# Antibody Fv variants against a Bacteroidota phage envelope protein

Target, a phage envelope protein from Bacteroidota (possibly a single domain): MFTLEQINEAHGKVKTGAGFPYFIKVIKALGVMRYEAYIKDGHIDYYGIHNHIVKASATYEPLVIANNVKKEKFKTELLAHQQGKTDFLTFIKMCAQVGIDKWVICMDKMTCTYYDQAGNEILVEDIPPV

Starting Fv: VH: QVQLVQSGAEVKKPGASVKVSCKAFGYTFTKYLIHWVRQAPGQGLEWVGWIFPGDGDTNYAQKFQGRVTMTRDTSISTAYMELSRLRSDDTAVYYCARLDNQWQTLSIWGQGTMVTVSS VL: DIQMTQSPSSVSASVGDRVTIACRASESIYKFLNWYQQRPGKAPQLLIQAASNTESGVPSRFSGSGSGTDFTLTINSLQPEDFATYYCQQNDEGPVTFGGGTKLEIK

Backbone model:
């Protein structure tokens, strides 16, 4: 059964340029099947087998998530962020303003999926394999 | 194998311009930001700006607005930083560095280009 | 813009000593702080990302901690090759900013 300490240690082994797929490989080997990162306050829930859950606590003051989803603006701003043009806090605040509640990393599909507060799937992206 | 190789040292007079090059190897040049950071002798690191080679978009530190221009030539995987109306306090080593998009870190740096501004 | 303040500006220490370097942000940057090592005449090298995550190949004697506004870099059992200048850098908001640097000199 994986622990938050093991997940944090896996972060410390991440390599530049190829690090995120390697991080995913390491935590998948620990038994993490998916995780959910919440825009409101930055808490993360890590899920494994047998209903195992490890929670990482909130890291910033809560943001208000907009009720109206602005999908096309989200796509544009997400691309800019993935290109490195915006820092993380700017991206998080934009996500809240356009109605994104969380993103979910699925280890067996290698996908990142963005959801609104009602649980609607807004966008799905593939994570490159290692 | 991933590396950034910069042009050689330059000596310039006040009022002139300098153009420093940064050639990328071992990765897809158009997919990563290139940051420019300078360091005056005996001083700390100072951010100048960035360019996204894929579309040519730029962002400059306020201090350099109006004096710096960042460009690229995608056919030779090369980024450029041009600084105009040089003054003696522009004497510095100028670095290019690639941003790792996943971790938002400057993990690959060029070797630096010394620019000396003296009369 | 977010100002980054490092202290001390320089420190002298002996091989085997424990050294702690502080970095303070002018407003909360959560854990979006990186540490770089710059040896004389060389480009900076990334040591630590996200406040506490050490890069591959970085010796275990290096560690980072902190969140919010107050961050530390600790070197346990200082070695001769650790003679360098250390910079913190925030990548949370606005233009990238660096701390003023801490020069570590070996007695």
């Amino acid at each position: 059964m994986f622990t938050l300490e093991q997940i944090n240690e896996a972060h410390g082994k991440v390599k530049t340029g190829a690090g995120f797929p390697y991080f995913i490989k390491v935590i998948k080997a620990l038994g993490v099947m998916r995780y959910e990162a919440y825009i409101k306050d930055g808490h993360i829930d890590y899920y494994g087998i047998h209903n195992h859950i490890v929670k990482a606590s909130a890291t910033y003051e809560p943001l208000v998530i907009a009720n109206n989803v602005k999908k096309e603006k989200f796509k544009t701003e997400l691309l800019a962020h993935q290109q490195g043009k915006t820092d993380f806090l700017t991206f998080i605040k934009m996500c809240a303003q356009v109605g994104i509640d969380k993103w979910v990393i699925c280890m067996d599909k290698m996908t990142c999926t963005y959801y609104d507060q009602a649980g609607n799937e807004i966008l799905v992206e593939d994570i490159p394999p290692v | 194998q991933v590396q950034l190789v910069q042009s050689g040292a330059e000596v310039k007079k006040p009022g002139a311009s300098v153009k420093v090059s940064c050639k990328a190897f071992g990765y897809t040049f158009t997919k990563y930001l290139i940051h420019w950071v300078r360091q005056a002798p005996g001083q700390g690191l100072e951010w100048v700006g960035w360019i996204f080679p894929g579309d040519g978009d730029t962002n400059y530190a306020q201090k350099f607005q109006g004096r710096v221009t960042m460009t690229r030539d995608t056919s030779i995987s090369t980024a450029y930083m041009e600084l105009s109306r040089l003054r003696s306090d522009d004497t510095a080593v100028y670095y290019c560095a690639r941003l790792d998009n996943q971790w938002q870190t400057l993990s690959i740096w060029g070797q630096g280009t010394m620019v000396t501004v003296s009369s | 813009d977010i100002q980054m303040t490092q202290s001390p500006s320089s420190v002298s220490a002996s091989v085997g000593d424990r050294v702690t370097i502080a970095c303070r942000a002018s407003e909360s940057i959560y854990k979006f702080l990186n540490w770089y090592q710059q040896r004389p005449g060389k480009a900076p090298q990334l040591l630590i990302q996200a406040a506490s995550n050490t890069e591959s190949g970085v010796p275990s004697r290096f560690s980072g901690s902190g969140s919010g506004t107050d961050f530390t870099l600790t070197i346990n059992s200082l070695q001769p090759e650790d003679f360098a200048t250390y910079y913190c850098q925030q990548n949370d908001e606005g233009p990238v900013t660096f701390g003023g640097g801490t020069k570590l000199e070996i007695k």

The site spans helices and loops. Heavy-chain Trp103 rests on target His11, Val14, Gly19 and Phe23, while aromatic and acidic heavy-chain residues surround target Lys85. The light chain covers target residues including Tyr60, Phe88 and Leu89.

Nothing here is assayed: all structures and binding effects are computed. Numbering is sequential along each chain. Each step is compared with the parent, the best design so far.

## Step 1: heavy-chain p.Leu33Ile, p.Phe52Trp and p.Asp100Asn

With these mutations in place, predicted binding is weaker than the parent's. In the parent, Leu33 and Phe52 lie against the target's Gln83–Lys85 stretch, and Asp100 grazes target Lys15 and Thr16. The variant cannot be placed reliably, so contacts offer no explanation. The parent stays.

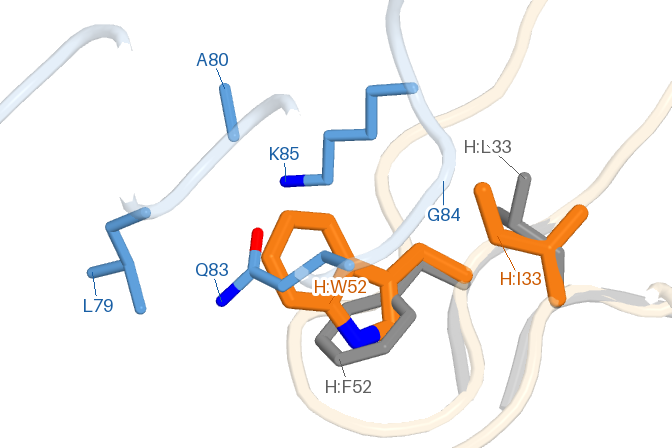
Heavy-chain p.Phe52Trp and p.Leu33Ile overlaid on the parent's pose near target Gln83–Lys85, with old side chains gray, new ones orange and target residues blue. These views use one predicted model apiece and draw its polar contacts as dashes; the description keeps to bonds found in a majority of the models.

## Step 2: light-chain p.Asp92Ile

Modelling p.Asp92Ile suggests far better binding. In CDR-L3, Ile92 keeps aspartate's contact with target Leu89 and adds a backbone-to-backbone hydrogen bond with it. A nonpolar side chain plausibly suits that leucine better than a charge does. Light-chain Tyr30 trades target Leu89 for a hydrogen bond to Glu61, while light-chain Glu93 loses its bonds to target Asp87 and Lys93. This variant becomes the parent.

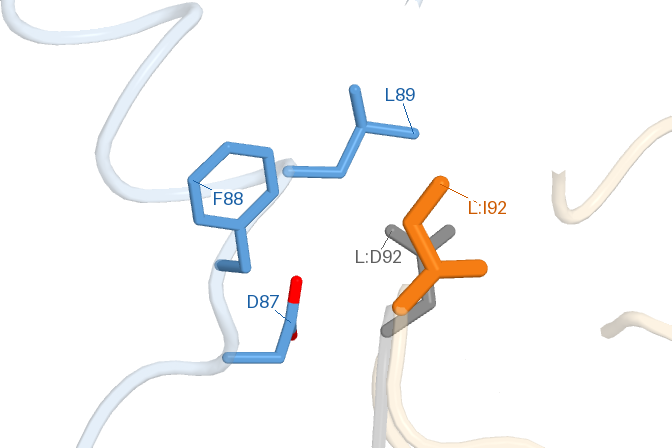
Light-chain p.Asp92Ile beside target Asp87, Phe88 and Leu89.

## Step 3: light-chain p.Glu55Lys

In the model, p.Glu55Lys probably makes no difference to binding. Glu55 in CDR-L2 only brushes target Thr16, whereas lysine hydrogen-bonds to the backbone of target Val14. That bond may only repay the cost of displacing water. The mutation is dropped.

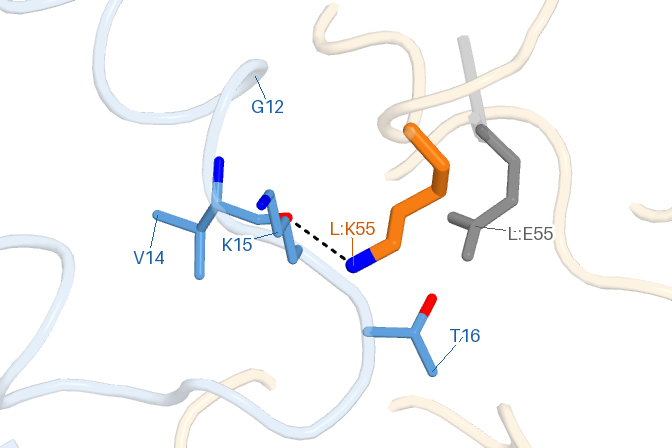
Light-chain p.Glu55Lys near target Val14, Lys15 and Thr16.

## Step 4: light-chain p.Tyr30Ile

When p.Tyr30Ile is introduced, the modelled complex is tighter. This CDR-L1 position keeps target Thr59 but gives up Tyr60 and the hydrogen bond to Glu61's backbone. The benefit may be indirect: light-chain Asn53 now bonds to the backbone of target His11, and light-chain Glu93 regains its salt bridge with target Lys93. Ile30 is carried forward.

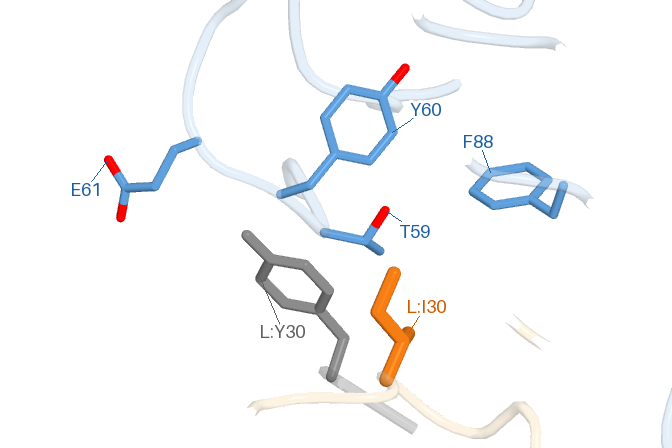
Light-chain p.Tyr30Ile beside target Thr59, Tyr60 and Glu61.

## Step 5: heavy-chain p.Leu33Ser

Variant p.Leu33Ser is predicted to be affinity-lowering. Leu33 in CDR-H1 covers target Gly84 and Lys85; serine instead hydrogen-bonds to the backbone of target Gln83. The light-chain Glu93 salt bridge also disappears. A small polar group seems a poor substitute for leucine's packing, and Leu33 stays.

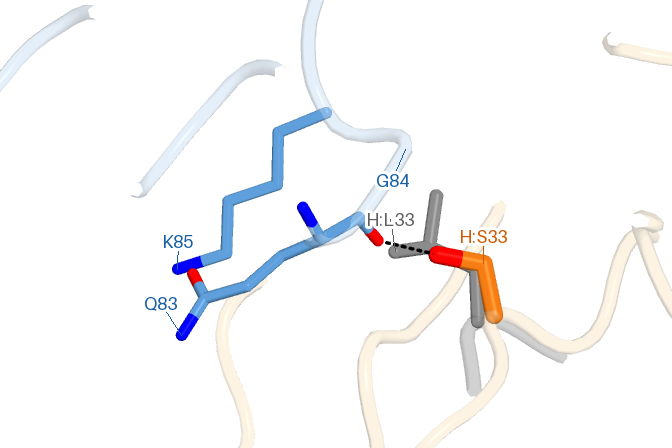
Heavy-chain p.Leu33Ser against target Gln83, Gly84 and Lys85.

## Step 6: light-chain p.Glu55Arg

Consider p.Glu55Arg. It leaves computed binding essentially unchanged. In the current parent, Glu55 touches and hydrogen-bonds to target Thr16, while arginine merely skims target Lys15. The contacts do not explain why this loss is tolerated. The parent stands.

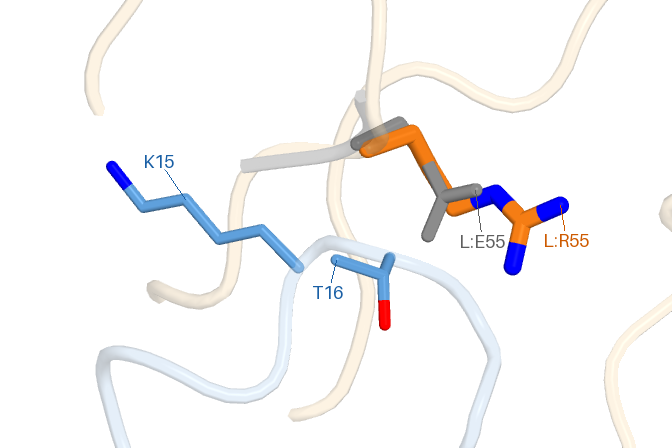
Light-chain p.Glu55Arg near target Lys15 and Thr16.

## Step 7: heavy-chain p.Gln102Gly, light-chain p.Gln49Tyr and p.Glu93Ser

With this set in place, predicted binding is about the same as the parent's. Gly102 in CDR-H3 loses glutamine's contact with target Gly19 and Phe20. Framework residue 49 still hardly reaches the target. Ser93 keeps target Leu89 but loses Asp87 and the Lys93 salt bridge. Elsewhere, heavy-chain Trp103 gains contact with target His11, while heavy-chain Asn101 and light-chain Asn53 lose hydrogen bonds. Effects may offset one another, and none of these mutations is kept.

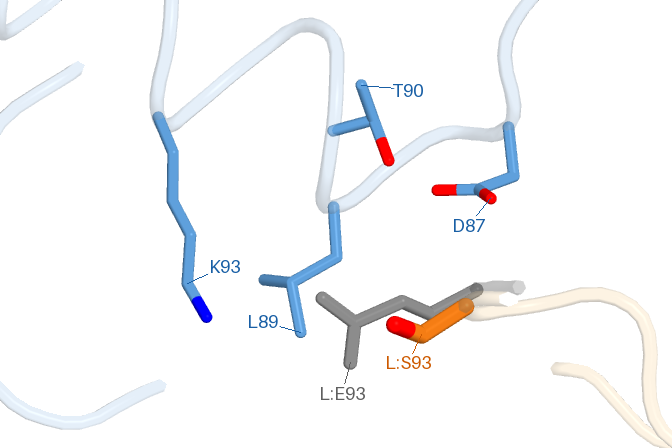
Light-chain p.Glu93Ser near target Asp87, Leu89 and Lys93.

## Step 8: heavy-chain p.Gln102Tyr, light-chain p.Gln49Tyr and p.Ile92Phe

Modelling this combination suggests better binding. Tyr102 retains target Gly19 and Phe20, extends over Val14 and His11, and hydrogen-bonds to that histidine. Tyr49 now bonds to the backbone of target Val14 and leans on Thr16. Phe92 keeps the backbone bond to target Leu89 and adds packing against Phe88 and Leu89.

Nearby, heavy-chain Asp100 engages target Thr16 and Gly17, while heavy-chain Asn101 and light-chain Asn53 lose their hydrogen bonds. The aromatic rings plausibly fill the interface better, though this step cannot divide the credit. All three enter the parent.

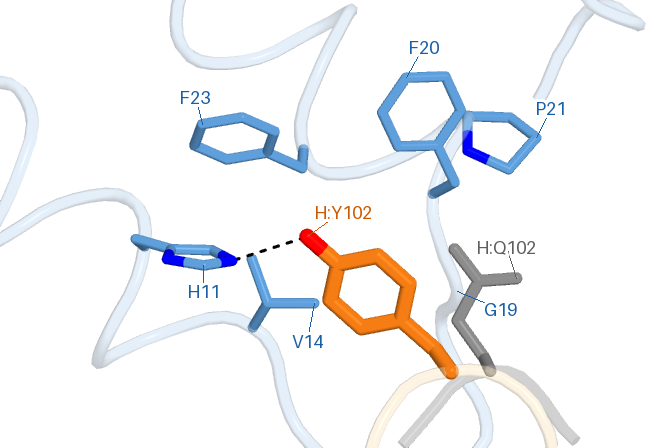
Heavy-chain p.Gln102Tyr among target His11, Val14, Gly19 and Phe20.

## Step 9: heavy-chain p.Ser107Asn

By prediction, p.Ser107Asn probably leaves binding as it is. Both side chains at this CDR-H3 position touch target Thr16, and asparagine adds a hydrogen bond to it. Heavy-chain Tyr102 loses target Val14, perhaps cancelling the gain. Ser107 stays.

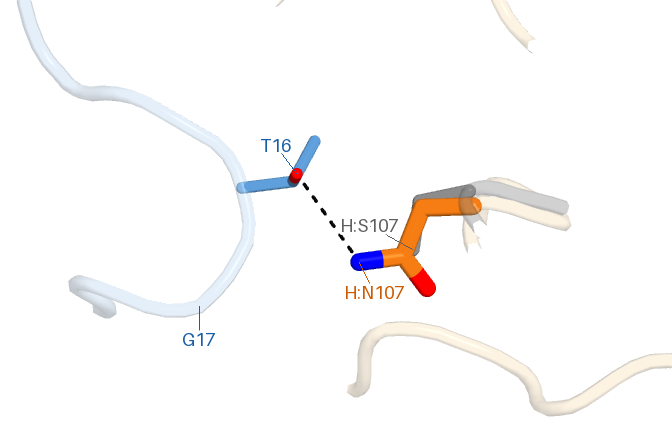
Heavy-chain p.Ser107Asn beside target Thr16 and Gly17.

## Step 10: heavy-chain p.Tyr102Asn

When p.Tyr102Asn is introduced, the computed complex is far weaker. Asparagine reaches only target Gly19, abandoning His11, Val14 and Phe20. Heavy-chain Trp103 and light-chain Thr54 also lose contacts along the target's Val14–Thr16 stretch, suggesting that the ring supports neighbouring interactions. Heavy-chain Asn101 regains a hydrogen bond to target Gln82, apparently too little to compensate. Tyr102 stays.

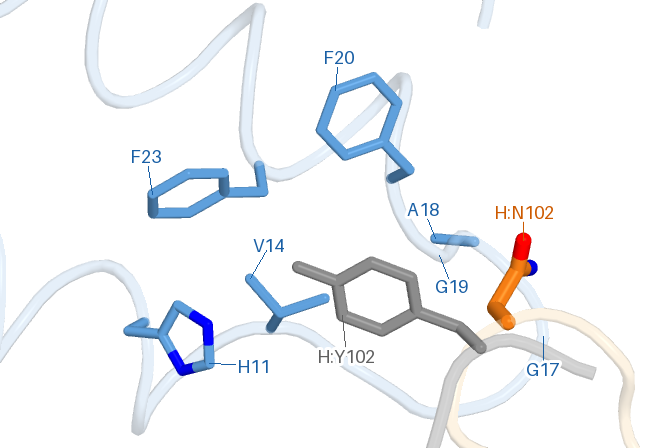
Heavy-chain p.Tyr102Asn among target His11, Val14, Gly19 and Phe20.

## Step 11: heavy-chain p.Ser107His, light-chain p.Asn53Thr and p.Gly94Trp

This variant is predicted to be affinity-lowering. His107 adds a hydrogen bond to the existing contact with target Thr16, and Thr53 touches target Gly12 as asparagine does. Trp94 keeps the backbone bond to target Asp87 and adds packing against Thr86 and Asp87. These contacts do not account for the decline. The parent stands.

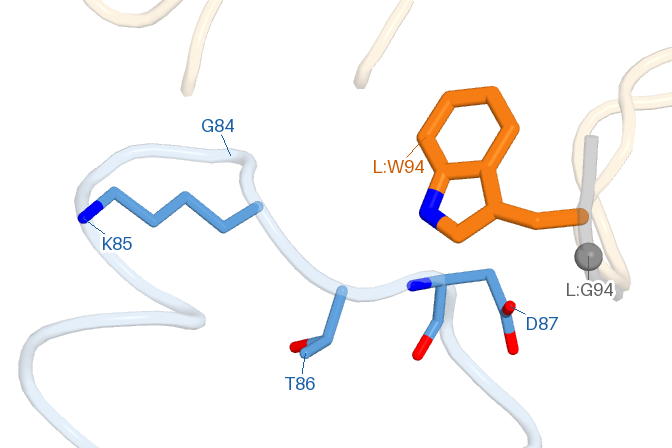
Light-chain p.Gly94Trp beside target Lys85, Thr86 and Asp87.

## Step 12: heavy-chain p.Asp55Glu and p.Asp100Asn, light-chain p.Ser56Phe

Take these mutations together. They hurt predicted binding. Heavy-chain Glu55 preserves the salt bridge with target Lys85, and Phe56 loses only a glancing contact with target Lys15. Asn100 gives up packing against target Thr16 and the bond to Gly17's backbone, while heavy-chain Tyr102 leaves target His11. Disruption of CDR-H3 is a plausible cause, but no mutation is isolated. None is kept.

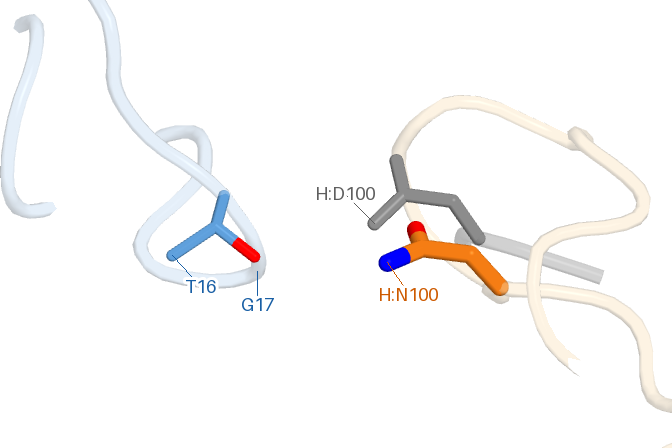
Heavy-chain p.Asp100Asn near target Thr16 and Gly17.

## Step 13: light-chain p.Gly94Arg

With p.Gly94Arg in place, expected binding roughly matches the parent's. The backbone hydrogen bond to target Asp87 persists, as it needs no side chain. Arginine lies against that aspartate without forming a salt bridge, which may be why its charge adds little. Gly94 stays.

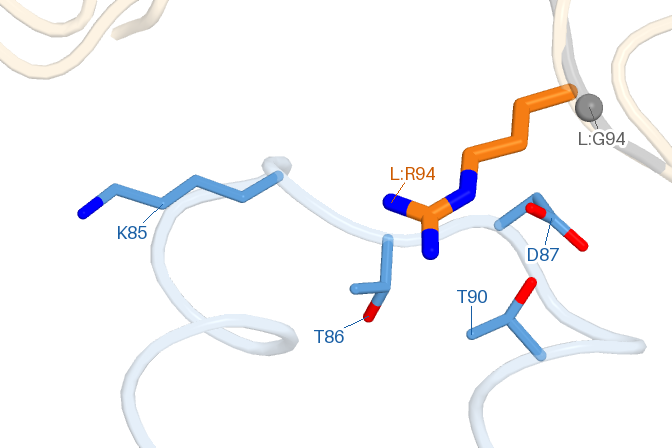
Light-chain p.Gly94Arg near target Thr86, Asp87 and Thr90.

## Step 14: heavy-chain p.Tyr102Ser

Modelling p.Tyr102Ser suggests poorer binding. Of tyrosine's partners, serine retains only target Gly19, and heavy-chain Trp103 loses contacts with target His11 and Thr16 and its bond to Val14. A hydroxyl apparently needs the ring's reach to be useful here. The parent is retained.

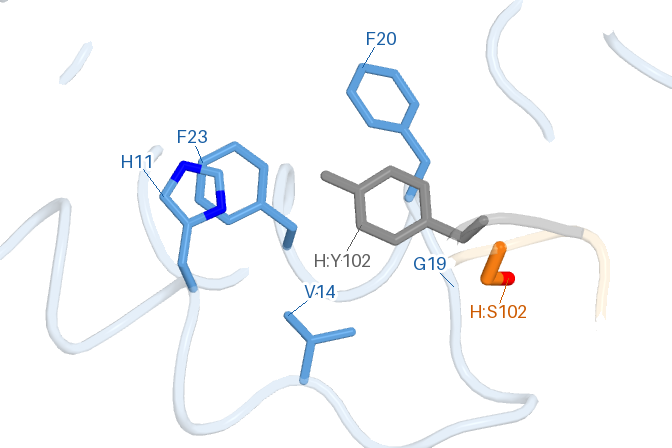
Heavy-chain p.Tyr102Ser among target His11, Val14, Gly19 and Phe20.

## Step 15: light-chain p.Ile30Gln, p.Phe32Asp and p.Phe92Met

In the model, this combination probably impairs binding severely. The parent's Ile30 rests on target Thr59 and Tyr60, while its Phe32 and Phe92 together cover target Phe88 and Leu89. The variant has no dependable pose, so its contacts are unknown. Replacing rings and bringing charge to a hydrophobic patch is a likely cost. The mutations are dropped.

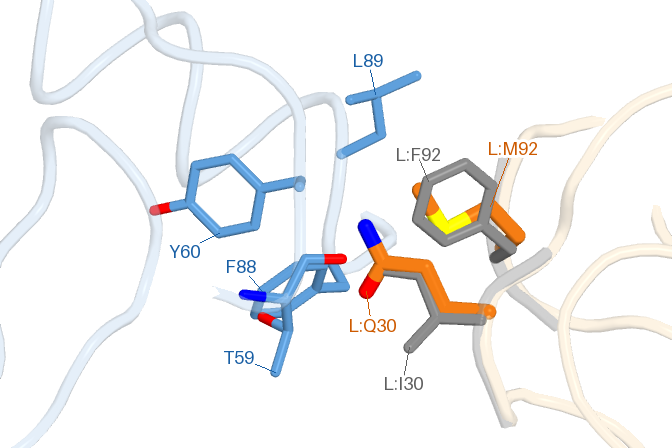
Light-chain p.Phe92Met and p.Ile30Gln overlaid on the parent's pose near target Thr59, Tyr60, Phe88 and Leu89.

## Step 16: heavy-chain p.Tyr102Lys

When p.Tyr102Lys is introduced, the predicted complex is far weaker. Lysine keeps target Gly19 and Phe20 but misses His11 and Val14. Heavy-chain Trp103 stops packing against target Val14, as do heavy-chain Ser107 and light-chain Glu55 against target Thr16. Length alone seems unable to replace a broad, neutral ring. The parent stays.

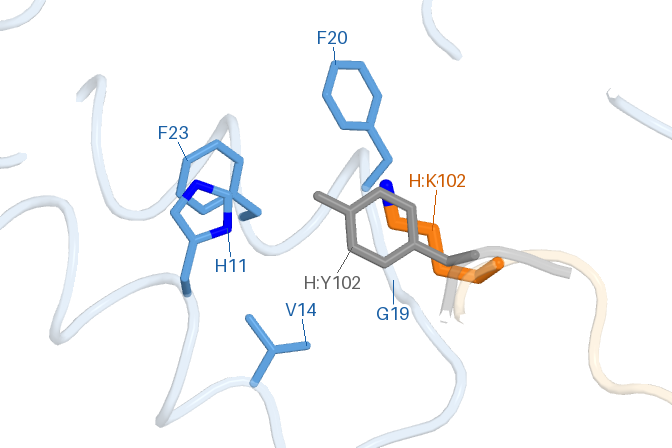
Heavy-chain p.Tyr102Lys among target His11, Val14, Gly19 and Phe20.

## The resulting design

The best design overall comes from step 8: VH: QVQLVQSGAEVKKPGASVKVSCKAFGYTFTKYLIHWVRQAPGQGLEWVGWIFPGDGDTNYAQKFQGRVTMTRDTSISTAYMELSRLRSDDTAVYYCARLDNYWQTLSIWGQGTMVTVSS VL: DIQMTQSPSSVSASVGDRVTIACRASESIIKFLNWYQQRPGKAPQLLIYAASNTESGVPSRFSGSGSGTDFTLTINSLQPEDFATYYCQQNFEGPVTFGGGTKLEIK

Relative to the start, it carries heavy-chain p.Gln102Tyr and light-chain p.Tyr30Ile, p.Gln49Tyr and p.Asp92Phe. Its predicted binding is far better, and its interface is modelled with confidence.

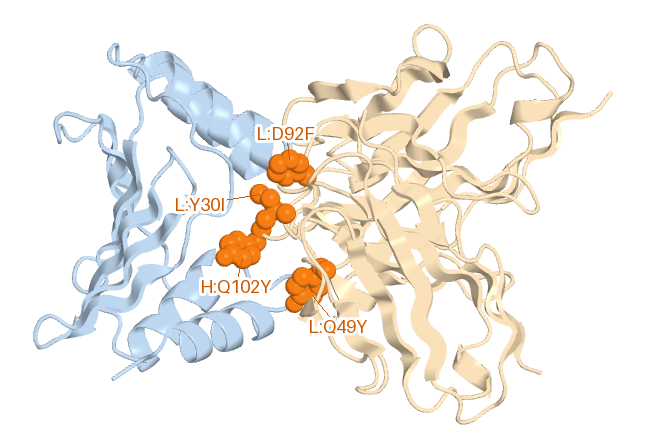
The whole final complex, with the target pale blue, the binder pale orange and side chains differing from the start as orange spheres.

## What this target wants from a binder

The predictions favor tyrosine at heavy-chain 102, spanning target His11, Val14, Gly19 and Phe20; asparagine, serine and lysine all fare worse. Around it, heavy-chain Asp100 and Trp103 and light-chain Tyr49 hydrogen-bond to the backbone of the target's Val14–Gly17 loop.

At target Phe88 and Leu89, they favor hydrophobic partners: light-chain Phe32, and isoleucine or phenylalanine rather than aspartate at light-chain 92. Nearby, isoleucine is preferred to tyrosine at light-chain 30. Target Lys85 is held by packing from heavy-chain Leu33, Trp50 and Phe52 and by salt bridges from heavy-chain Asp55 and Asp57.

Positive charge at light-chain 55 or 94 brings no predicted gain, and an extra hydrogen bond is no guarantee of one. Above all, the predictions argue against trading well-packed aromatic or aliphatic side chains for small polar or charged ones.